# Recognizing a helix and a strand edge on an NTF2 family protein

A binder at this site must satisfy two kinds of chemistry at once. The exposed edge of a β-strand offers backbone groups that need precisely placed hydrogen-bond partners, while the neighboring helix mixes nonpolar patches with charges that are costly to bury. The target is a nuclear transport factor 2 (NTF2) family protein from Brevundimonas.

Target sequence: MFSLSPQEVAQPPLLNAQVPSQDEVARASIQAQVDIAEIGAVLDRMHDAASRADGDTYFGQYSLAATFIGTDATERWNMVQFRAYAQPYFDQGRGWTYIPRPDRTIQLYGDWAIFDEVLDHSSYGVMRGSGALHRGTDGWKIEQYVLSFAVPNDKAREVVEVIKADPAE

Starting binder, an 87-residue miniprotein: GPLTYRVPPGESLIQVALLKRFPEDLERILEFFPRLAEKRRAAEAAGNEAALRRRARVPRLLAEVRSREEMLALSDRIERELDEIMR

Folding the sequences together gives this model.
């Protein structure tokens, strides 16, 4: 049974930005806190491996059934397709370097988690990674990673105008 | 709804490594990293470059500890030194 009080619902997570509250950390079960650390490590290892063009470690963070969703609307890849796209770049020692900002968020639901993070890229600017992980017998693995551009609201119209001016190549 | 867990980039790897090496200190290790994240945000807000430089060395220092006593002493020293720089 879920019980929501106005006090518990009214706590905005982003307005508590100066801390992950010690109260919030202490209330989570020990197992949940271990799970959060392990999920963070999967994501950190994935980004570090990509920055070093280490394909084996990179794809090892994904489940075999995972989906990668790129920034282009046509890019929805299973792991076979995604590896076929990425492996030639990794073979040349060329990866991609996304620097996660400190405010990665993770929400646990049993053996599933959803997450989102803001990433900095030297060429593409501010990006967002989001998706889900699942804990199986081999630990936590990424089941979906969605990469998108993070367009500020006051720039959205300009971006739309640029896209409409080049309506399909 | 579920609480937001904010996890600093790069620190989950060292956190998991410490949890594996020092399982009897599970709660202490889990509490330490949120406090470090708070100090980083405070240093960023204040533009405290010295604190940010000191803070950036922490994962490597923690990776090199060899005993429980060394880990405990180092974690206390890290917090004291950051607090002094940010005073």
């Amino acid at each position: 049974m879920f019980s929501l009080s106005p006090q518990e619902v009214a706590q905005p997570p982003l307005l508590n930005a100066q801390v992950p509250s010690q109260d919030e950390v202490a209330r989570a079960s020990i197992q949940a806190q271990v799970d959060i650390a392990e999920i963070g490590a999967v994501l950190d290892r994935m980004h570090d491996a990509a920055s070093r063009a280490d394909g084996d470690t990179y794809f090892g963070q994904y489940s075999l059934a995972a989906t990668f969703i790129g920034t282009d609307a046509t890019e929805r890849w299973n792991m076979v397709q995604f590896r076929a796209y990425a492996q030639p770049y990794f073979d040349q020692g060329r990866g991609w370097t996304y620097i996660p900002r400190p405010d990665r968020t993770i929400q646990l639901y049993g053996d599933w988690a959803i997450f989102d993070e803001v990433l900095d890229h030297s060429s593409y600017g501010v990006m967002r990674g989001s998706g889900a992980l699942h804990r199986g017998t081999d630990g936590w693995k990424i089941e979906q990673y969605v990469l998108s551009f993070a367009v500020p609201n006051d720039k959205a119209r300009e971006v739309v105008e640029v896209i409409k001016a080049d309506p399909a190549e | 709804g579920p609480l937001t867990y904010r996890v600093p980039p790069g620190e989950s790897l060292i956190q998991v490594a410490l949890l594996k090496r020092f399982p009897e200190d599970l709660e202490r290790i889990l509490e330490f990293f949120p406090r470090l994240a708070e100090k980083r945000r405070a240093a960023e807000a204040a533009g405290n470059e010295a604190a940010l430089r000191r803070r950036a060395r922490v994962p490597r220092l923690l990776a090199e500890v060899r005993s429980r006593e060394e880990m405990l002493a180092l974690s206390d020293r890290i917090e004291r030194e950051l607090d002094e720089i940010m005073r």

At the outset, the binder's first strand pairs with target R104 and I106. Its first helix lies along the target helix from A37 to R45, and its second reaches target I30 and Q33. Every structure and every verdict on binding here comes from prediction, with nothing measured. Each step applies one or more replacements to the running best and is judged against it.

## Step 1: L3N and P34M

With L3N in the loop before the binder's strand and P34M in its second helix, the modelled interface improves. L3 only brushes target I106 and Q107, whereas N3 forms a backbone hydrogen bond with L108, extending the strand pairing. P34 grazes target Q22, and M34 has no steady partner on the target. Binder Y5 gains contact with target L108 and binder V7 with I36, while binder P2 leaves Y109.

The longer pairing is a plausible cause, but the two replacements cannot be credited separately. Both enter the running best.

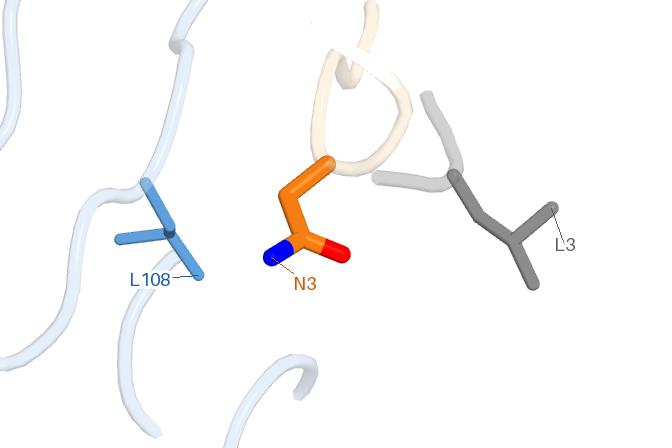
L3N beside target L108, with the old binder laid onto the new pose; in the close-ups the old side chain is gray, the new one orange and the target's residues blue. The close-ups each come from a single predicted structure, whose polar contacts are dashed; only those that persist from model to model count as bonds in the text.

## Step 2: L19T

L19T, in the binder's first helix, is computed to be strongly unfavorable. The leucine makes only glancing contact with target A37, yet with threonine the complex cannot be placed reliably. So slight a contact does not explain the result. Threonine is shorter and less suited to helices, and may disturb the binder's own packing.

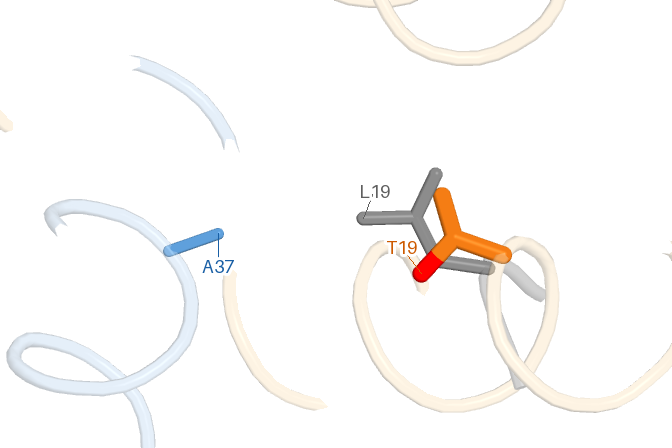
L19T beside target A37.

## Step 3: E11R

Predicted binding is weaker with E11R, in the loop leading into the binder's first helix. E11 lies at the fringe of target D44, and the arginine variant has no dependable binding geometry. A positive charge might seem a natural partner for that aspartate, but proximity alone does not make a salt bridge. The contacts leave the cause open.

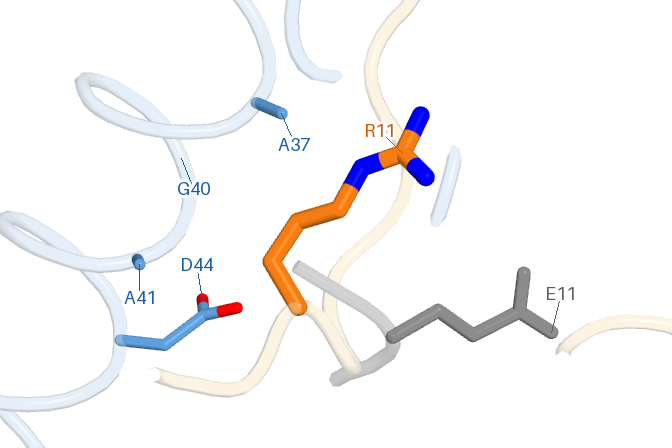
E11R with target A37, G40, A41 and D44.

## Step 4: L13E

The calculation heavily disfavors L13E. Near the start of the binder's first helix, L13 rests against target A41, D44 and R45; with glutamate, the pose becomes uncertain. Although glutamate could in principle pair with R45, it would also bring a carboxylate close to D44 and the methyl group of A41. Repulsion and the cost of shedding water are likely penalties.

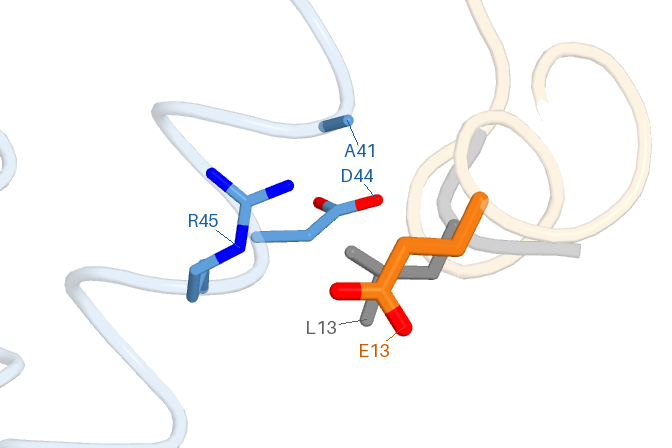
L13E with target A41, D44 and R45.

## Step 5: P9A

P9A, in the loop after the binder's strand, gives a much better predicted binder. Proline touches target P100, R101, P102 and R104, while alanine keeps only P100. Elsewhere, the backbones of binder E11 and S12 gain hydrogen bonds to target D44, and binder R40 settles against P102.

Removing the proline ring probably lets the loop adjust and aim its backbone NH groups at the aspartate, a gain that outweighs the lost surface. A9 joins the running best.

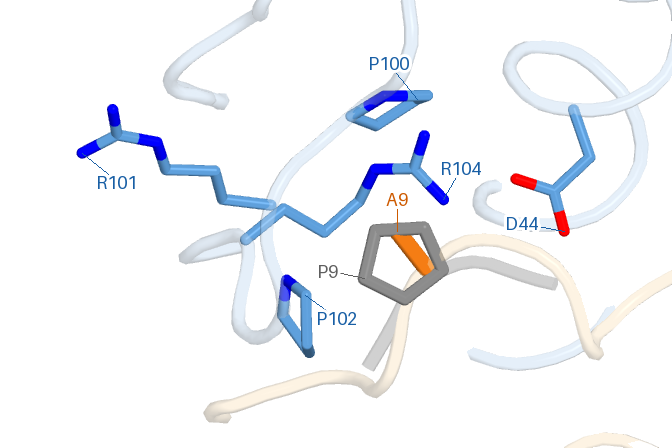
P9A with target D44, P100, R101, P102 and R104.

## Step 6: L13T

The replacement L13T is computed to be favorable. Threonine retains leucine's contact with target A41 but no longer reaches D44 or R45. A short, uncharged side chain may cover the alanine while leaving those charges access to water, a reading that also fits the result with glutamate. T13 is carried forward.

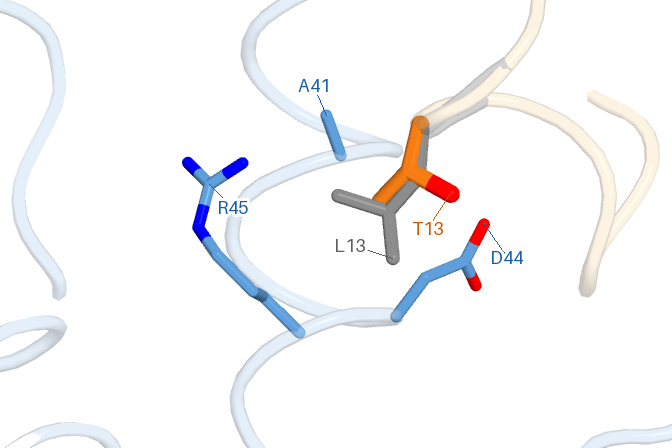
L13T with target A41, D44 and R45.

## Step 7: L30Y

The modelled interface deteriorates sharply with L30Y, in the binder's second helix. Leucine lies against target Q33, but tyrosine meets I36 instead. Binder A9 gains a backbone hydrogen bond with target P102, S12 a hydrogen bond with D44, and L26 a contact with I30. Meanwhile binder R6, V16 and E27 lose their packing against target D103, A41 and I30, respectively. Such scattered changes suggest that the larger ring shifts the whole binder out of its fit.

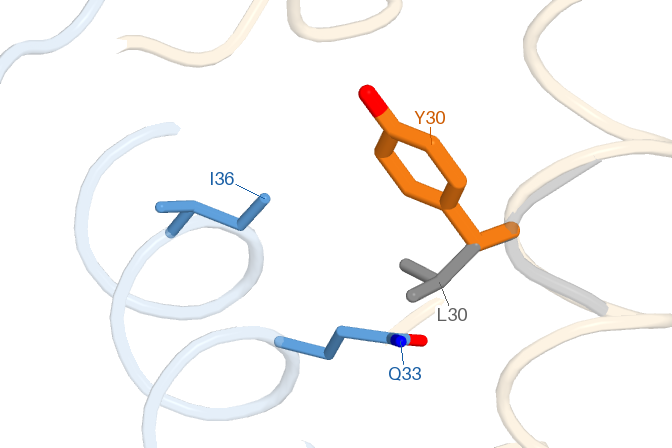
L30Y with target Q33 and I36, the old binder laid onto the new pose.

## Step 8: L26I

L26I leaves predicted binding essentially unchanged. From the binder's second helix, either isomer only skims target I30 and V34, so the exchange preserves both the chemistry and the loose fit. A new hydrogen bond between binder N3 and target Y109 brings no clear benefit, and the running best keeps L26.

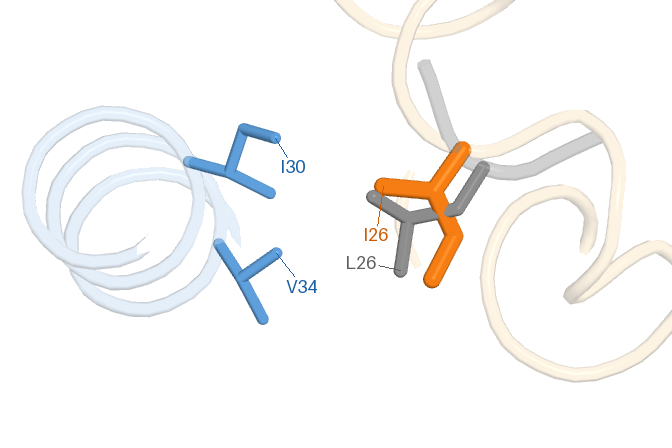
L26I with target I30 and V34.

## Step 9: E44M

Binder E44M, also in the second helix, is strongly disfavored by the calculation. The glutamate makes marginal contact with target P102, and the methionine variant yields no trustworthy pose. The interface contacts offer little explanation. E44 might help position binder R40 and R41, about one helical turn away, but that is conjecture.

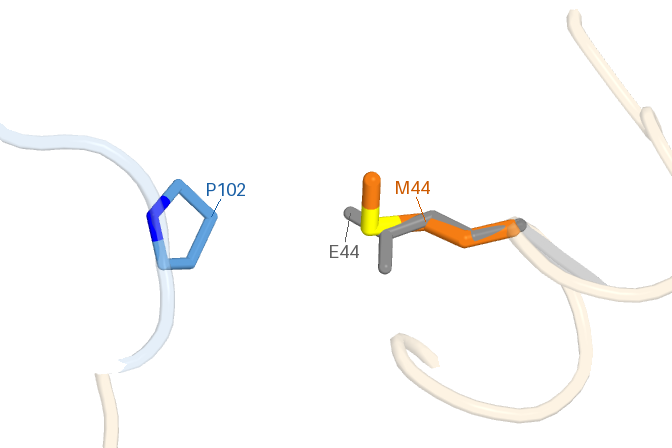
Binder E44M near target P102, with the variant laid onto the earlier design's pose.

## Step 10: Y5N and R40K

Together, Y5N and R40K make a far poorer predicted binder, whose placement is uncertain. In the binder's strand, Y5 contacts target A32, I36 and L108 while its backbone pairs with I106. In the second helix, R40 lies against target P102 and forms a salt bridge with D103.

Asparagine cannot cover a nonpolar patch as an aromatic ring does, and lysine keeps the charge but lacks arginine's flat, hydrogen-bonding guanidinium group. Either loss could be responsible.

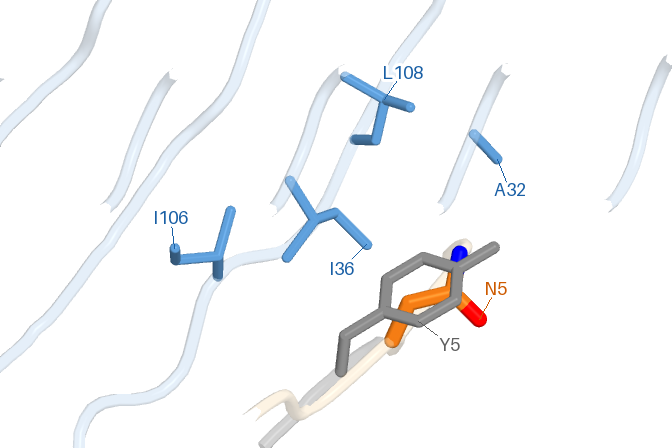
Y5N with target A32, I36, I106 and L108.

## Step 11: V16M

V16M weakens predicted binding. In the binder's first helix, valine sits against target A37, E38 and A41; methionine keeps A37 and E38 but loses A41. Compact, branched valine appears to suit this shallow surface better than a long, flexible chain.

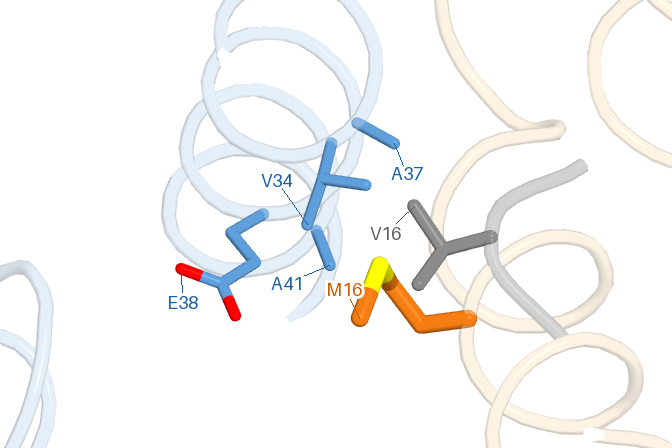
V16M with target V34, A37, E38 and A41.

## Step 12: G10L and L26K

The pairing of G10L with L26K is computed to be highly unfavorable, and no convincing pose emerges. In the running best, the backbone of loop residue G10 hydrogen-bonds to target D44, and L26 lightly touches I30 and V34. Leucine may prevent a turn that glycine adopts easily, while lysine brings charge to a nonpolar patch. Their contributions cannot be separated.

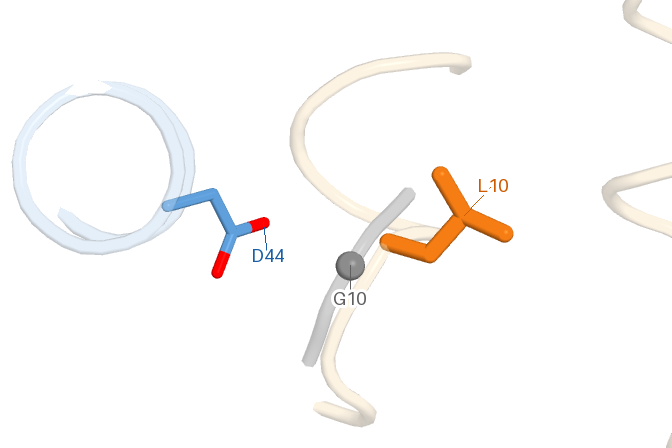
G10L beside target D44.

## Step 13: T4N

Predicted binding is much weaker after T4N. Threonine, in the binder's strand, contacts target Q107; with asparagine, the docking is no longer well defined. Both are small and polar, but β-branched threonine favors an extended backbone, so asparagine may undermine the strand pairing.

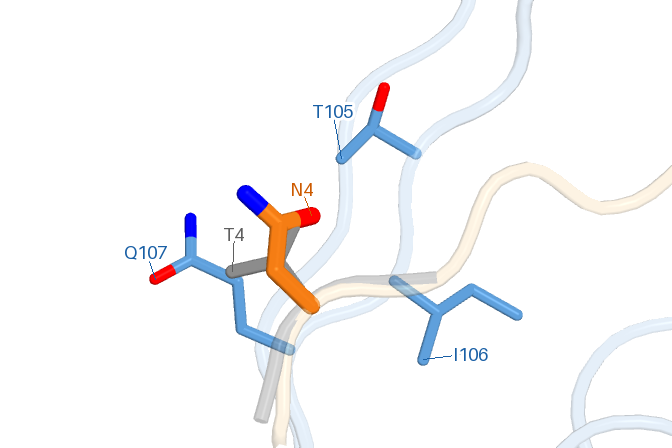
T4N with target T105, I106 and Q107.

## Step 14: L26F and R40G

Combining L26F and R40G in the binder's second helix gives a much poorer predicted binder, without a reliable pose. Phenylalanine adds bulk where leucine just reaches target I30 and V34. Glycine removes the side chain that serves target P102 and D103, and it tends to destabilize helices. Losing the arginine is a reasonable suspect, although neither replacement is tested alone.

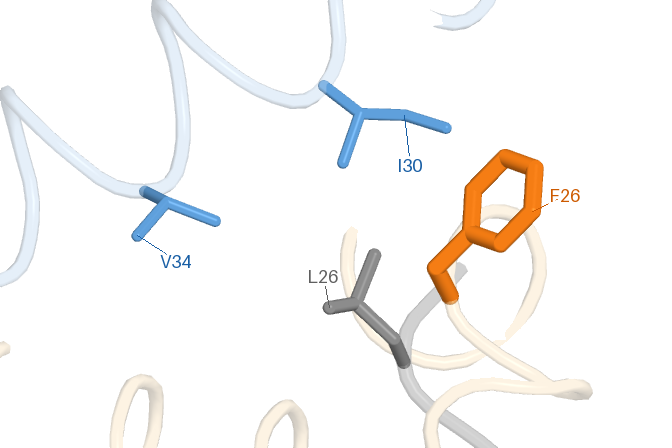
L26F with target I30 and V34.

## Step 15: N3E and P8R

With N3E and P8R, at either end of the binder's strand, the modelled interface deteriorates markedly. N3 hydrogen-bonds to the backbone of target L108 and contacts Y109, whereas E3 merely brushes I106, Q107 and L108. P8 grazes target D103 and R104, while R8 lies against P102. Binder R40 loses its own contact with P102, and R41 its salt bridge with D103.

New contacts from binder P2 to target Y109, T4 to Q107 and L26 to I30 do not compensate. The strand may fray at one end while R8 displaces R40 at the other.

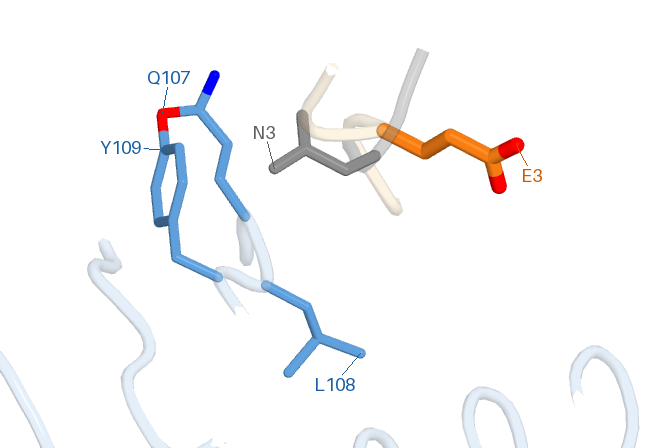
N3E with target Q107, L108 and Y109.

## Step 16: P8Q and L30N

The calculation disfavors P8Q with L30N by a wide margin. Binder Q8 reaches target P102, where proline only skirted D103 and R104, and N30 preserves leucine's contact with Q33. Binder L26 closes on target I30 and V34, but V16 loses A41.

That loss also accompanies L30Y and V16M, suggesting that the seating of the first helix matters. It cannot be assigned to either replacement here.

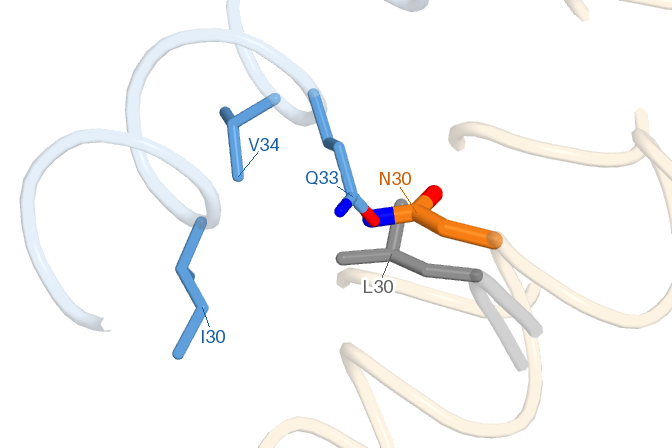
L30N with target I30, Q33 and V34.

## The resulting design

The overall best is the design from step 6, carrying L3N, P9A, L13T and P34M. Its modelled interface is confident, and its predicted binding is far stronger than that of the starting binder.

Final sequence: GPNTYRVPAGESTIQVALLKRFPEDLERILEFFMRLAEKRRAAEAAGNEAALRRRARVPRLLAEVRSREEMLALSDRIERELDEIMR

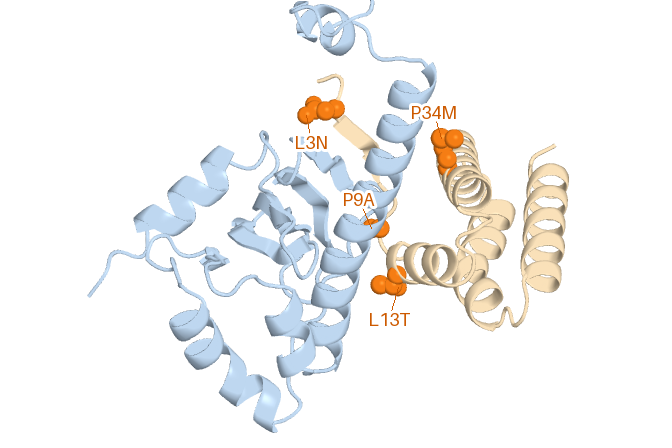
The whole final complex, with the target pale blue, the binder pale orange and the side chains that differ from the start as orange spheres.

## What this target wants from a binder

The predictions favor a strand that pairs with target R104, I106 and L108 through the backbones of binder V7, Y5 and N3. The favored design has β-branched threonine at position 4, an aromatic ring at 5 over target A32, I36 and L108, and valine at 7 against I36 and I106.

In the following loop, they favor alanine over proline at binder position 9, with the backbones of G10, E11 and S12 addressing target D44. Compact, uncharged side chains at 13 and 16 suit the surface around target A41, and leucine at 30 suits Q33. Binder R6, R40 and R41 supply positive charge to target D103, although their individual worth is untested.

The calculations argue against glutamate at binder position 13, arginine at 11, asparagine at 4, and larger side chains such as methionine at 16 or tyrosine at 30. They also favor keeping binder L19 and E44, whose slight contact with the target understates their apparent importance.